Mutational analysis of a minibinder designed against a FeoA domain protein

The target was a FeoA domain protein from Bacillota, a member of a family associated with bacterial ferrous iron uptake. Its binding site comprised a helix, several strands and neighboring loops, with nonpolar patches bordered by arginines.

Target sequence: MNLAQIEPGQSAIVKGFTENSKIRRRLQDLGLISGTKVRCISRPPLKDPTCYMIRRAVIAIRYSDAKEIIVKEL

Starting binder, 74 residues: QKEEKYETEPFFEKDGSLIVVLRAKEDSERSEKKLEKAANILAYFLQYLDKKKEYSNKKEIEKLLKFLQRFLNQ

Co-folded model of the target and the binder:
Amino acid sequence: MNLAQIEPGQSAIVKGFTENSKIRRRLQDLGLISGTKVRCISRPPLKDPTCYMIRRAVIAIRYSDAKEIIVKEL
Amino acid sequence: QKEEKYETEPFFEKDGSLIVVLRAKEDSERSEKKLEKAANILAYFLQYLDKKKEYSNKKEIEKLLKFLQRFLNQ
């Protein structure tokens, strides 16, 4: 499953990125690496962009980028 | 000289993607709650900018983050 499928209040573990990710390196540098727990915290009514929490940080990203992040739901 | 407990940072990627990060220096329940509140403001304002086709407008993003920086650090 991918990160964009996680609803507000749910958590997942990052497993990797698809070949289509255009911002993989930046996101990995920001802490979205394999094994990292991520929680979806805010999605506005039109569902884009979405805010995700990792330790001490909120990262706002678009659906088009979040759908390329492979996760396992907790 | 006041210590800033929170940071905000935009990343304007080459492909036109925008990533926005809000970060707390402390890992605490208080900082997490404040980050969540700021994340809701961030998500709704970014959606507003997206509707106006200004999602990656640097001036608008910088104004938003300046406001969030003050909100977080008050």
């Amino acid at each position: 499953m991918n990160l964009a499928q996680i609803e507000p209040g749910q958590s997942a573990i990052v497993k990797g990125f698809t070949e289509n990710s255009k911002i993989r390196r930046r996101l990995q540098d920001l802490g979205l690496i394999s094994g990292t727990k991520v929680r979806c915290i805010s999605r506005p009514p039109l569902k884009d962009p979405t805010c995700y929490m990792i330790r001490r940080a909120v990262i706002a990203i678009r659906y088009s980028d979040a759908k390329e992040i492979i996760v396992k739901e907790l | 000289q006041k210590e800033e407990k929170y940071e905000t940072e935009p990343f304007f990627e080459k492909d036109g993607s925008l990533i926005v990060v809000l970060r707390a220096k402390e890992d605490s329940e208080r900082s997490e709650k404040k980050l969540e509140k700021a994340a809701n403001i961030l998500a709704y304002f970014l959606q507003y900018l997206d509707k106006k086709k200004e999602y990656s407008n640097k001036k608008e993003i910088e104004k938003l983050l300046k406001f969030l920086q003050r909100f977080l650090n008050q």

All structures and binding outcomes described here were predicted computationally, and none was measured.

In the starting model, the binder's second strand paired with the target through backbone hydrogen bonds from V20, L22 and A24 to target A60, V58 and R56. Binder F11, E13, I19 and V21 faced the target helix around R26 and L30, while the binder's first helix ran from target R39 past the P44–P49 loop. Each trial was compared with the parent sequence, meaning the best design up to that point.

Trial 1 combined V20P in the second strand with A43L in the helix, and predicted binding was greatly reduced. Binder P20 kept a backbone hydrogen bond to target A60, although proline has no amide hydrogen to donate and generally suits strands poorly. Binder A43 had rested against target P44, whereas leucine met S42, P49, T50 and C51 instead. Strand distortion or crowding beneath the helix could each have contributed.

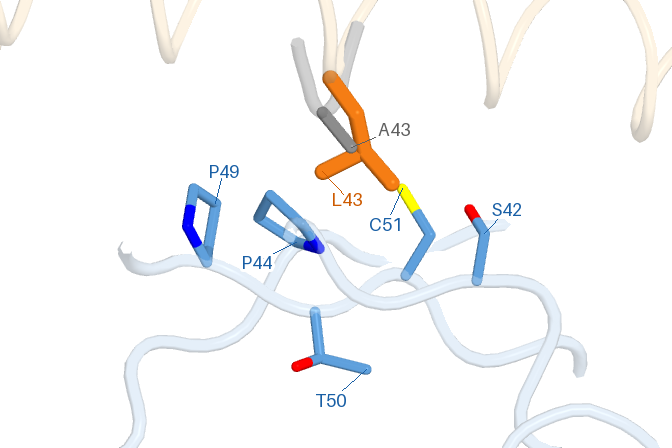
A43L near target S42, P44, P49, T50 and C51, with the old side chain in gray, the new one in orange and target residues in blue. Each close-up shows one of several predicted models, with close polar atoms joined by dashes; some don't hold up in repeat predictions, and the text doesn't count them.

Trial 2, E13R with A43I, was inferior by the score. In the first strand, binder E13 had formed a salt bridge with target R26. Arginine lost this pairing, retaining contact with target I23 and hydrogen bonding to the K22 backbone. Binder I43 kept target P44 and added P49, T50 and C51. Placing a positive charge by a basic helix was a plausible cost, though the two mutations were not separated.

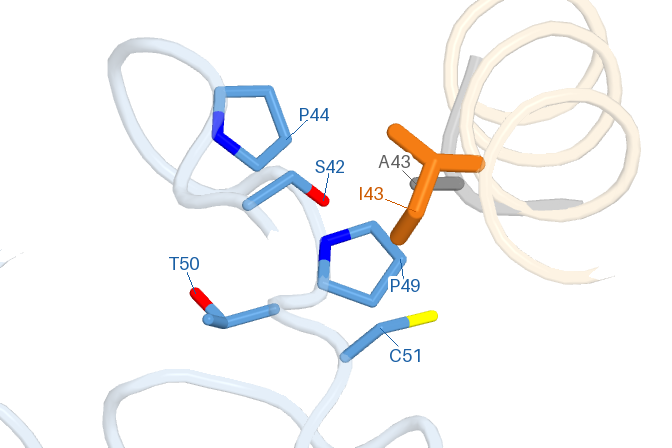
A43I beside target S42, P44, P49, T50 and C51.

In trial 3, I19W in the second strand reduced predicted binding. Tryptophan preserved the isoleucine's contacts with target I23, R26, L27 and I61 and also reached D65. However, binder E13 lost contact with target I23, and binder D15 with target K22, suggesting that the large ring displaced its neighbors from the target helix.

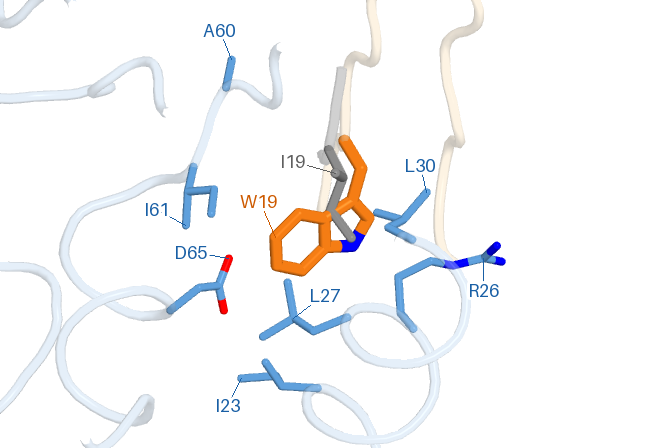
I19W among target I23, R26, L27, L30, A60, I61 and D65.

Trial 4 placed A24H at the end of that strand and proved inferior by the score. The alanine had made two backbone-mediated hydrogen bonds to target R56, but histidine hardly engaged that residue. The bond from binder K25 to target R56 also disappeared, and binder D27 switched its salt bridge from target R55 to R56. The larger side chain probably disturbed the backbone fit.

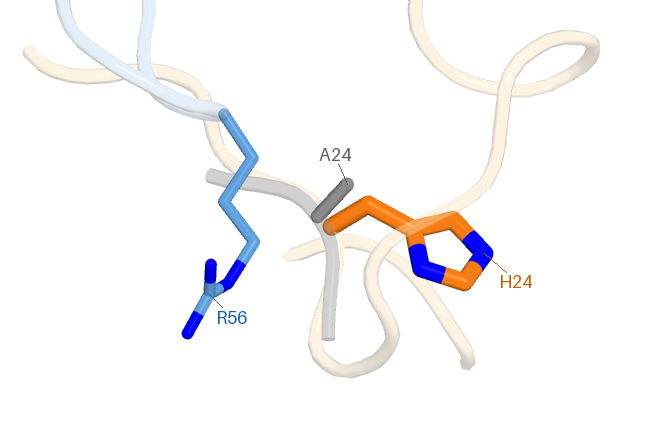
A24H next to target R56.

The loop mutations D15V and D27F, tested in trial 5, sharply reduced predicted binding. Binder V15 still touched target K22, and binder F27 still lay against target R56, but the salt bridge to target R55 was gone. Both mutations removed a negative charge near basic target residues, which may have accounted for the decline.

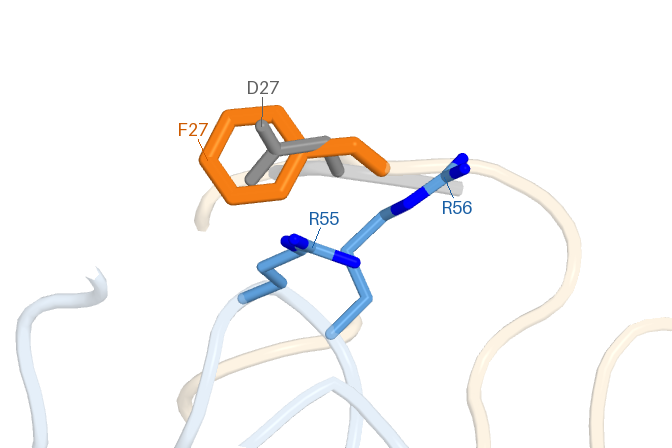
D27F with target R55 and R56.

Trial 6 introduced D50I in the helix, and predicted binding improved. The aspartate had formed a salt bridge with target R62 while lying close to the like-charged target D48. Isoleucine made nonpolar contact with both, and binder Q47 gained a hydrogen bond to the backbone of target L46. Relief of charge repulsion apparently outweighed the lost bridge. The D50I design became the parent sequence.

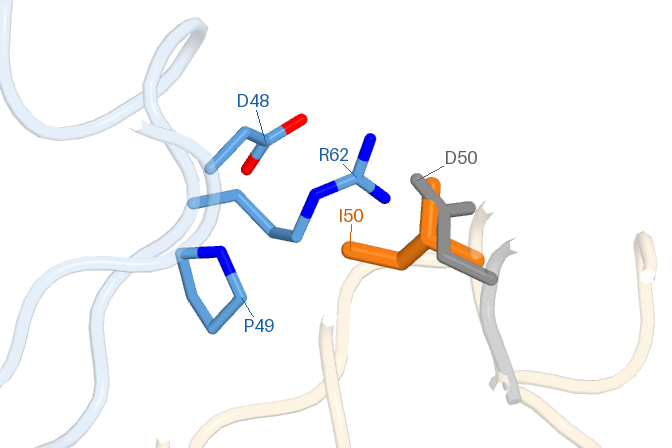
D50I near target D48, P49 and R62.

In trial 7, V20F in the second strand was inferior by the score. The backbone hydrogen bond to target A60 persisted, and the ring found no additional target contact. Nearby, binder F11 lost target L30, and the salt bridge to target R26 passed from binder E13 to E9. The added bulk may have shifted the adjacent first strand.

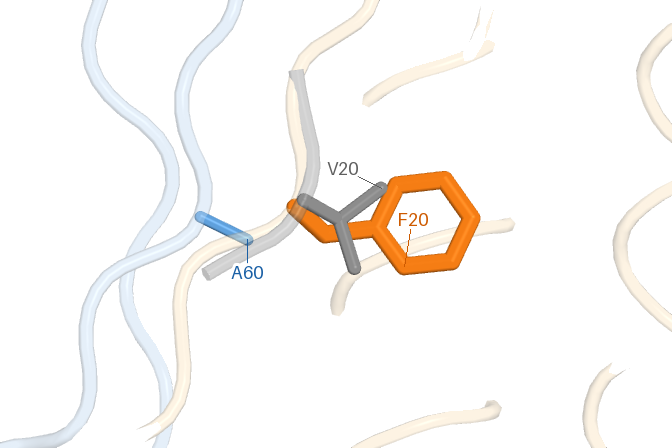
V20F beside target A60.

Trial 8 paired L18R with L22I in the same strand and reduced predicted binding. Binder position 18 only grazed target A60 and R62 with either side chain. Binder I22 kept the backbone bond to target V58 but lost the side-chain packing that leucine had provided. That loss, or the new positive charge near target R62, could have been responsible.

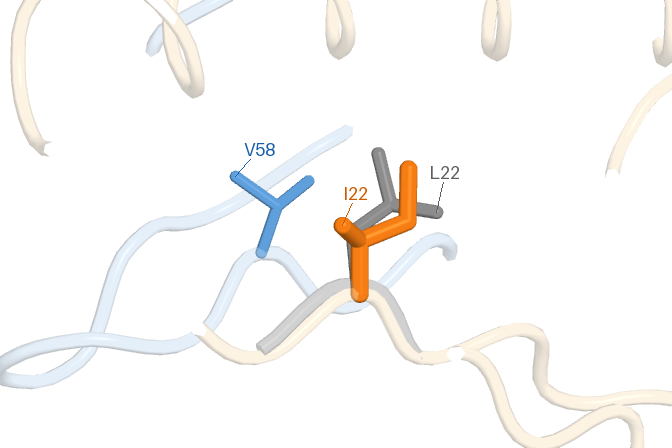
L22I beside target V58.

E13Y and I50Y together, in trial 9, were inferior by the score. Binder Y13 touched target I23 but gave up both the packing and the salt bridge with R26. Binder Y50 retained target D48 and R62 and added P49. The missing charge pair offered a possible explanation, leaving the effect of tyrosine at position 50 unresolved.

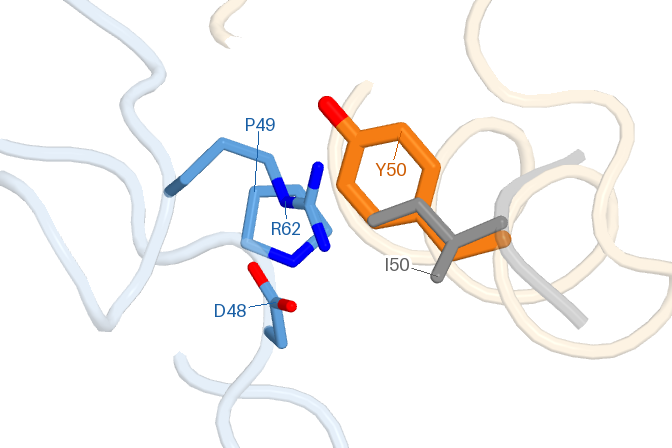
I50Y near target D48, P49 and R62.

Trial 10 combined I19M and V21W, and predicted binding fell substantially. Binder M19 kept target I23, R26 and L27 and added I59, while binder W21 contacted target L30 and I59 as valine had. The contacts did not explain the result, although both mutations replaced β-branched residues, which generally favor strands.

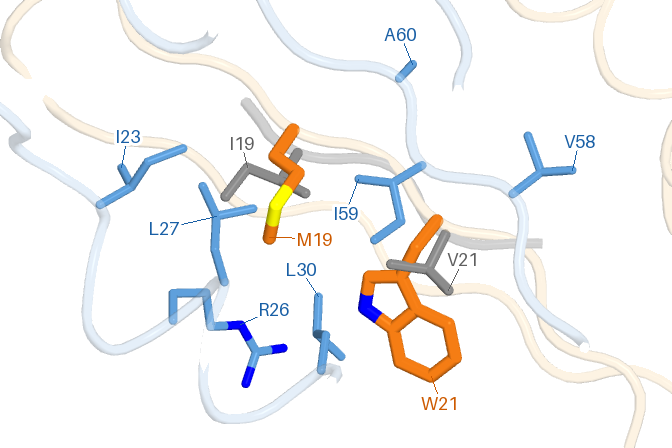
I19M and V21W among target I23, R26, L27, L30, V58, I59 and A60.

Trial 11, A24L with Y44L, was far inferior by the score. Binder L24 maintained the backbone pairing with target R56. In the helix, binder Y44 had lain against target P44 and P45, which leucine scarcely reached. Aromatic rings pack well on prolines, so this was a plausible loss, but bulk at position 24 may also have mattered.

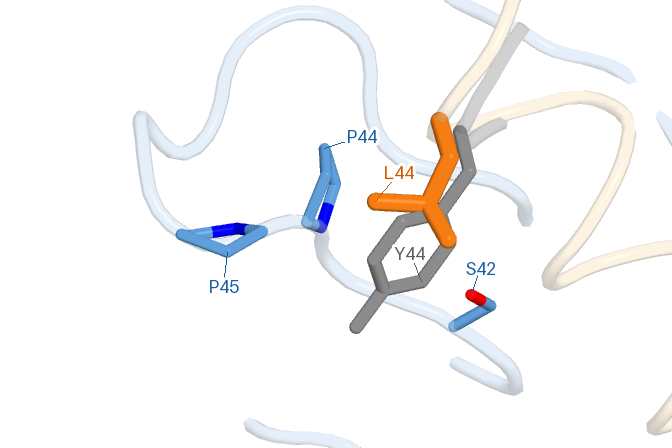
Y44L near target S42, P44 and P45.

In trial 12, the helix mutations L42F and Q47R greatly reduced predicted binding. Binder L42 had contacted target C51 and A60, and phenylalanine kept only A60. Binder Q47 had touched target P44 and L46 and bonded to the L46 backbone, whereas arginine met only P45. Binder N40 also lost its hydrogen bond to target S42, suggesting a poorer seating of the helix.

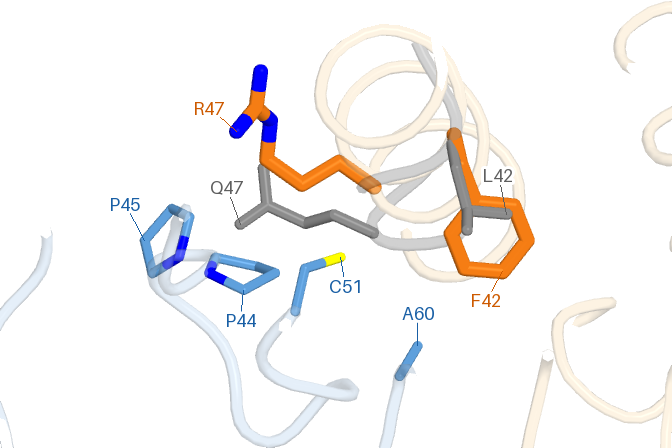
Q47R and L42F with target P44, P45, C51 and A60, the old binder being overlaid on the new pose.

Trial 13 tested E32Y near the start of the helix, and predicted binding was essentially unchanged. The glutamate's salt bridge to target R39 gave way to tyrosine packing against target R56. The bridge therefore seemed dispensable, or at least replaceable. The parent sequence was retained.

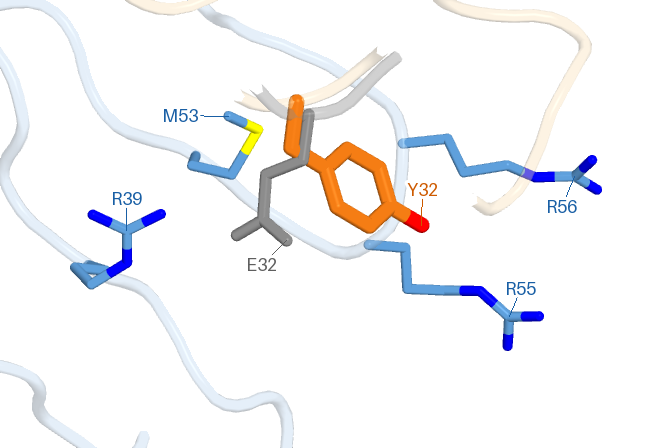
E32Y near target R39, M53, R55 and R56.

In trial 14, I50E was inferior by the score. Glutamate restored the salt bridge to target R62 but lost the isoleucine's packing against D48, and binder Q47 no longer bonded to the backbone of target L46. With both aspartate and glutamate ranking below isoleucine, the position appeared to prefer nonpolar packing to a negative charge.

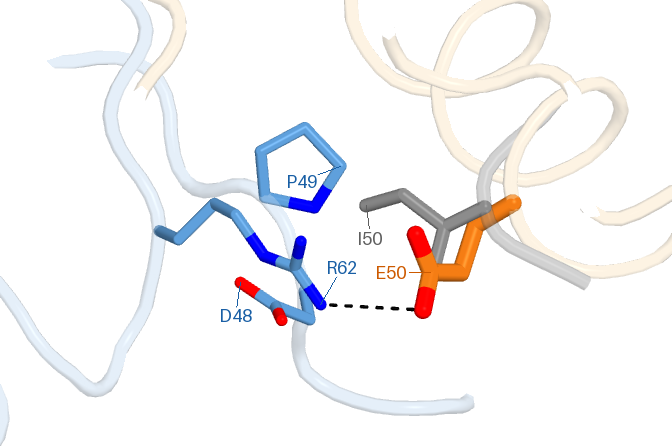
I50E near target D48, P49 and R62.

Trial 15 combined E32D and A43G, and predicted binding was markedly reduced. The shorter binder D32 made no salt bridge with target R39, and binder G43 lost the alanine's packing on target P44. Because trial 13 had tolerated loss of that bridge, glycine, which also destabilizes helices, was the likelier cause, though it was not tested alone.

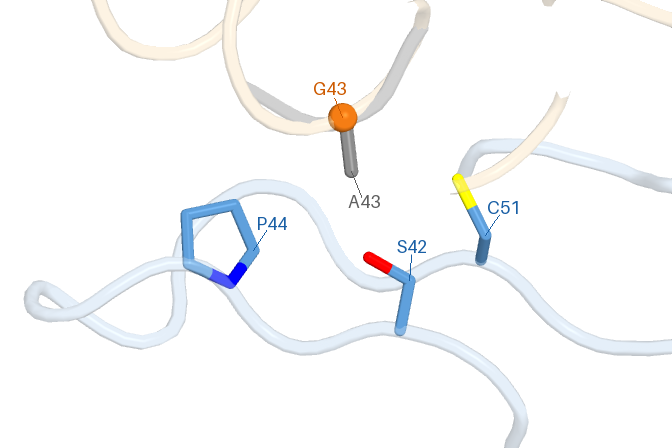
A43G near target S42, P44 and C51.

Trial 16, E13D with A24L, was far inferior by the score. Binder D13 kept the negative charge but made no stable target contact, presumably being too short to reach target R26. Binder L24 retained its backbone bond and packed against target R56, while binder L35 lost contact with that arginine and binder L22 with target V58. Either mutation could have driven the decline.

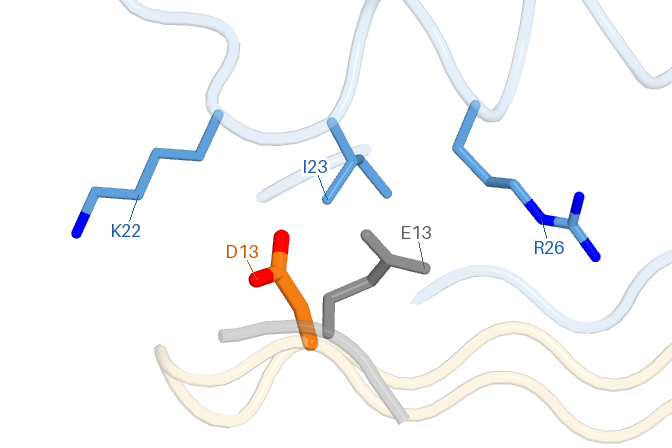
E13D near target K22, I23 and R26.

In trial 17, the helix mutations E32R and N40H improved predicted binding. Binder R32 replaced a salt bridge with a like charge close to target R39, and binder H40 preserved the asparagine's hydrogen bond to target S42. Binder E36, which was also paired with target R39, gained contact with I41. These changes did not clearly explain the gain, and neither mutation could be credited alone. Both were carried forward.

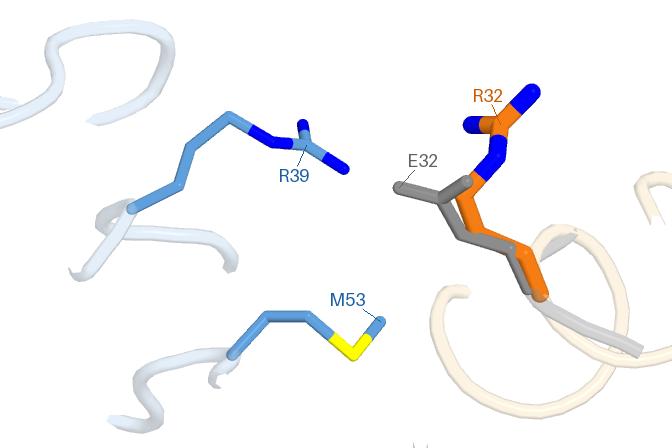
E32R near target R39 and M53.

The best design overall was that of trial 17, carrying E32R, N40H and D50I. It was far superior to the starting binder by the score, and its interface was predicted with confidence.

Final binder: QKEEKYETEPFFEKDGSLIVVLRAKEDSERSRKKLEKAAHILAYFLQYLIKKKEYSNKKEIEKLLKFLQRFLNQ

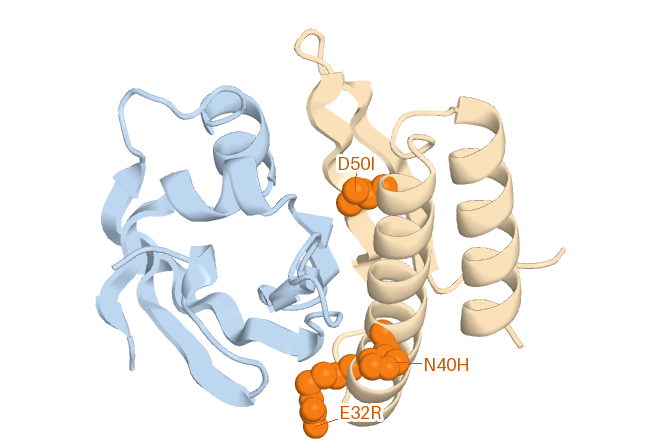
The final complex, with the target in pale blue, the binder in pale orange and side chains differing from the start as orange spheres.

Overall, the predictions favored a binder strand paired with target R56, V58 and A60, with moderately sized nonpolar side chains at binder I19, V20, V21 and L22 and a small one at A24. Larger residues at positions 19, 20 and 24 were each unfavorable on their own. Evidence from paired mutations, which was less certain, supported keeping binder E13 opposite target R26 and retaining the acidic loop residues D15 and D27.

Along the binder helix, the clearest predicted preference was for nonpolar isoleucine at position 50, against target D48 and R62. Paired mutations also favored leucine at 42, alanine at 43, an aromatic ring at 44 against the target prolines and glutamine at 47. Position 32 did not need an acid, and the best design combined arginine there with a histidine at 40 that hydrogen bonded to target S42. The features to avoid, according to these models, were an acid at position 50, extra bulk along the paired strand and, more tentatively, proline in that strand or glycine in the helix.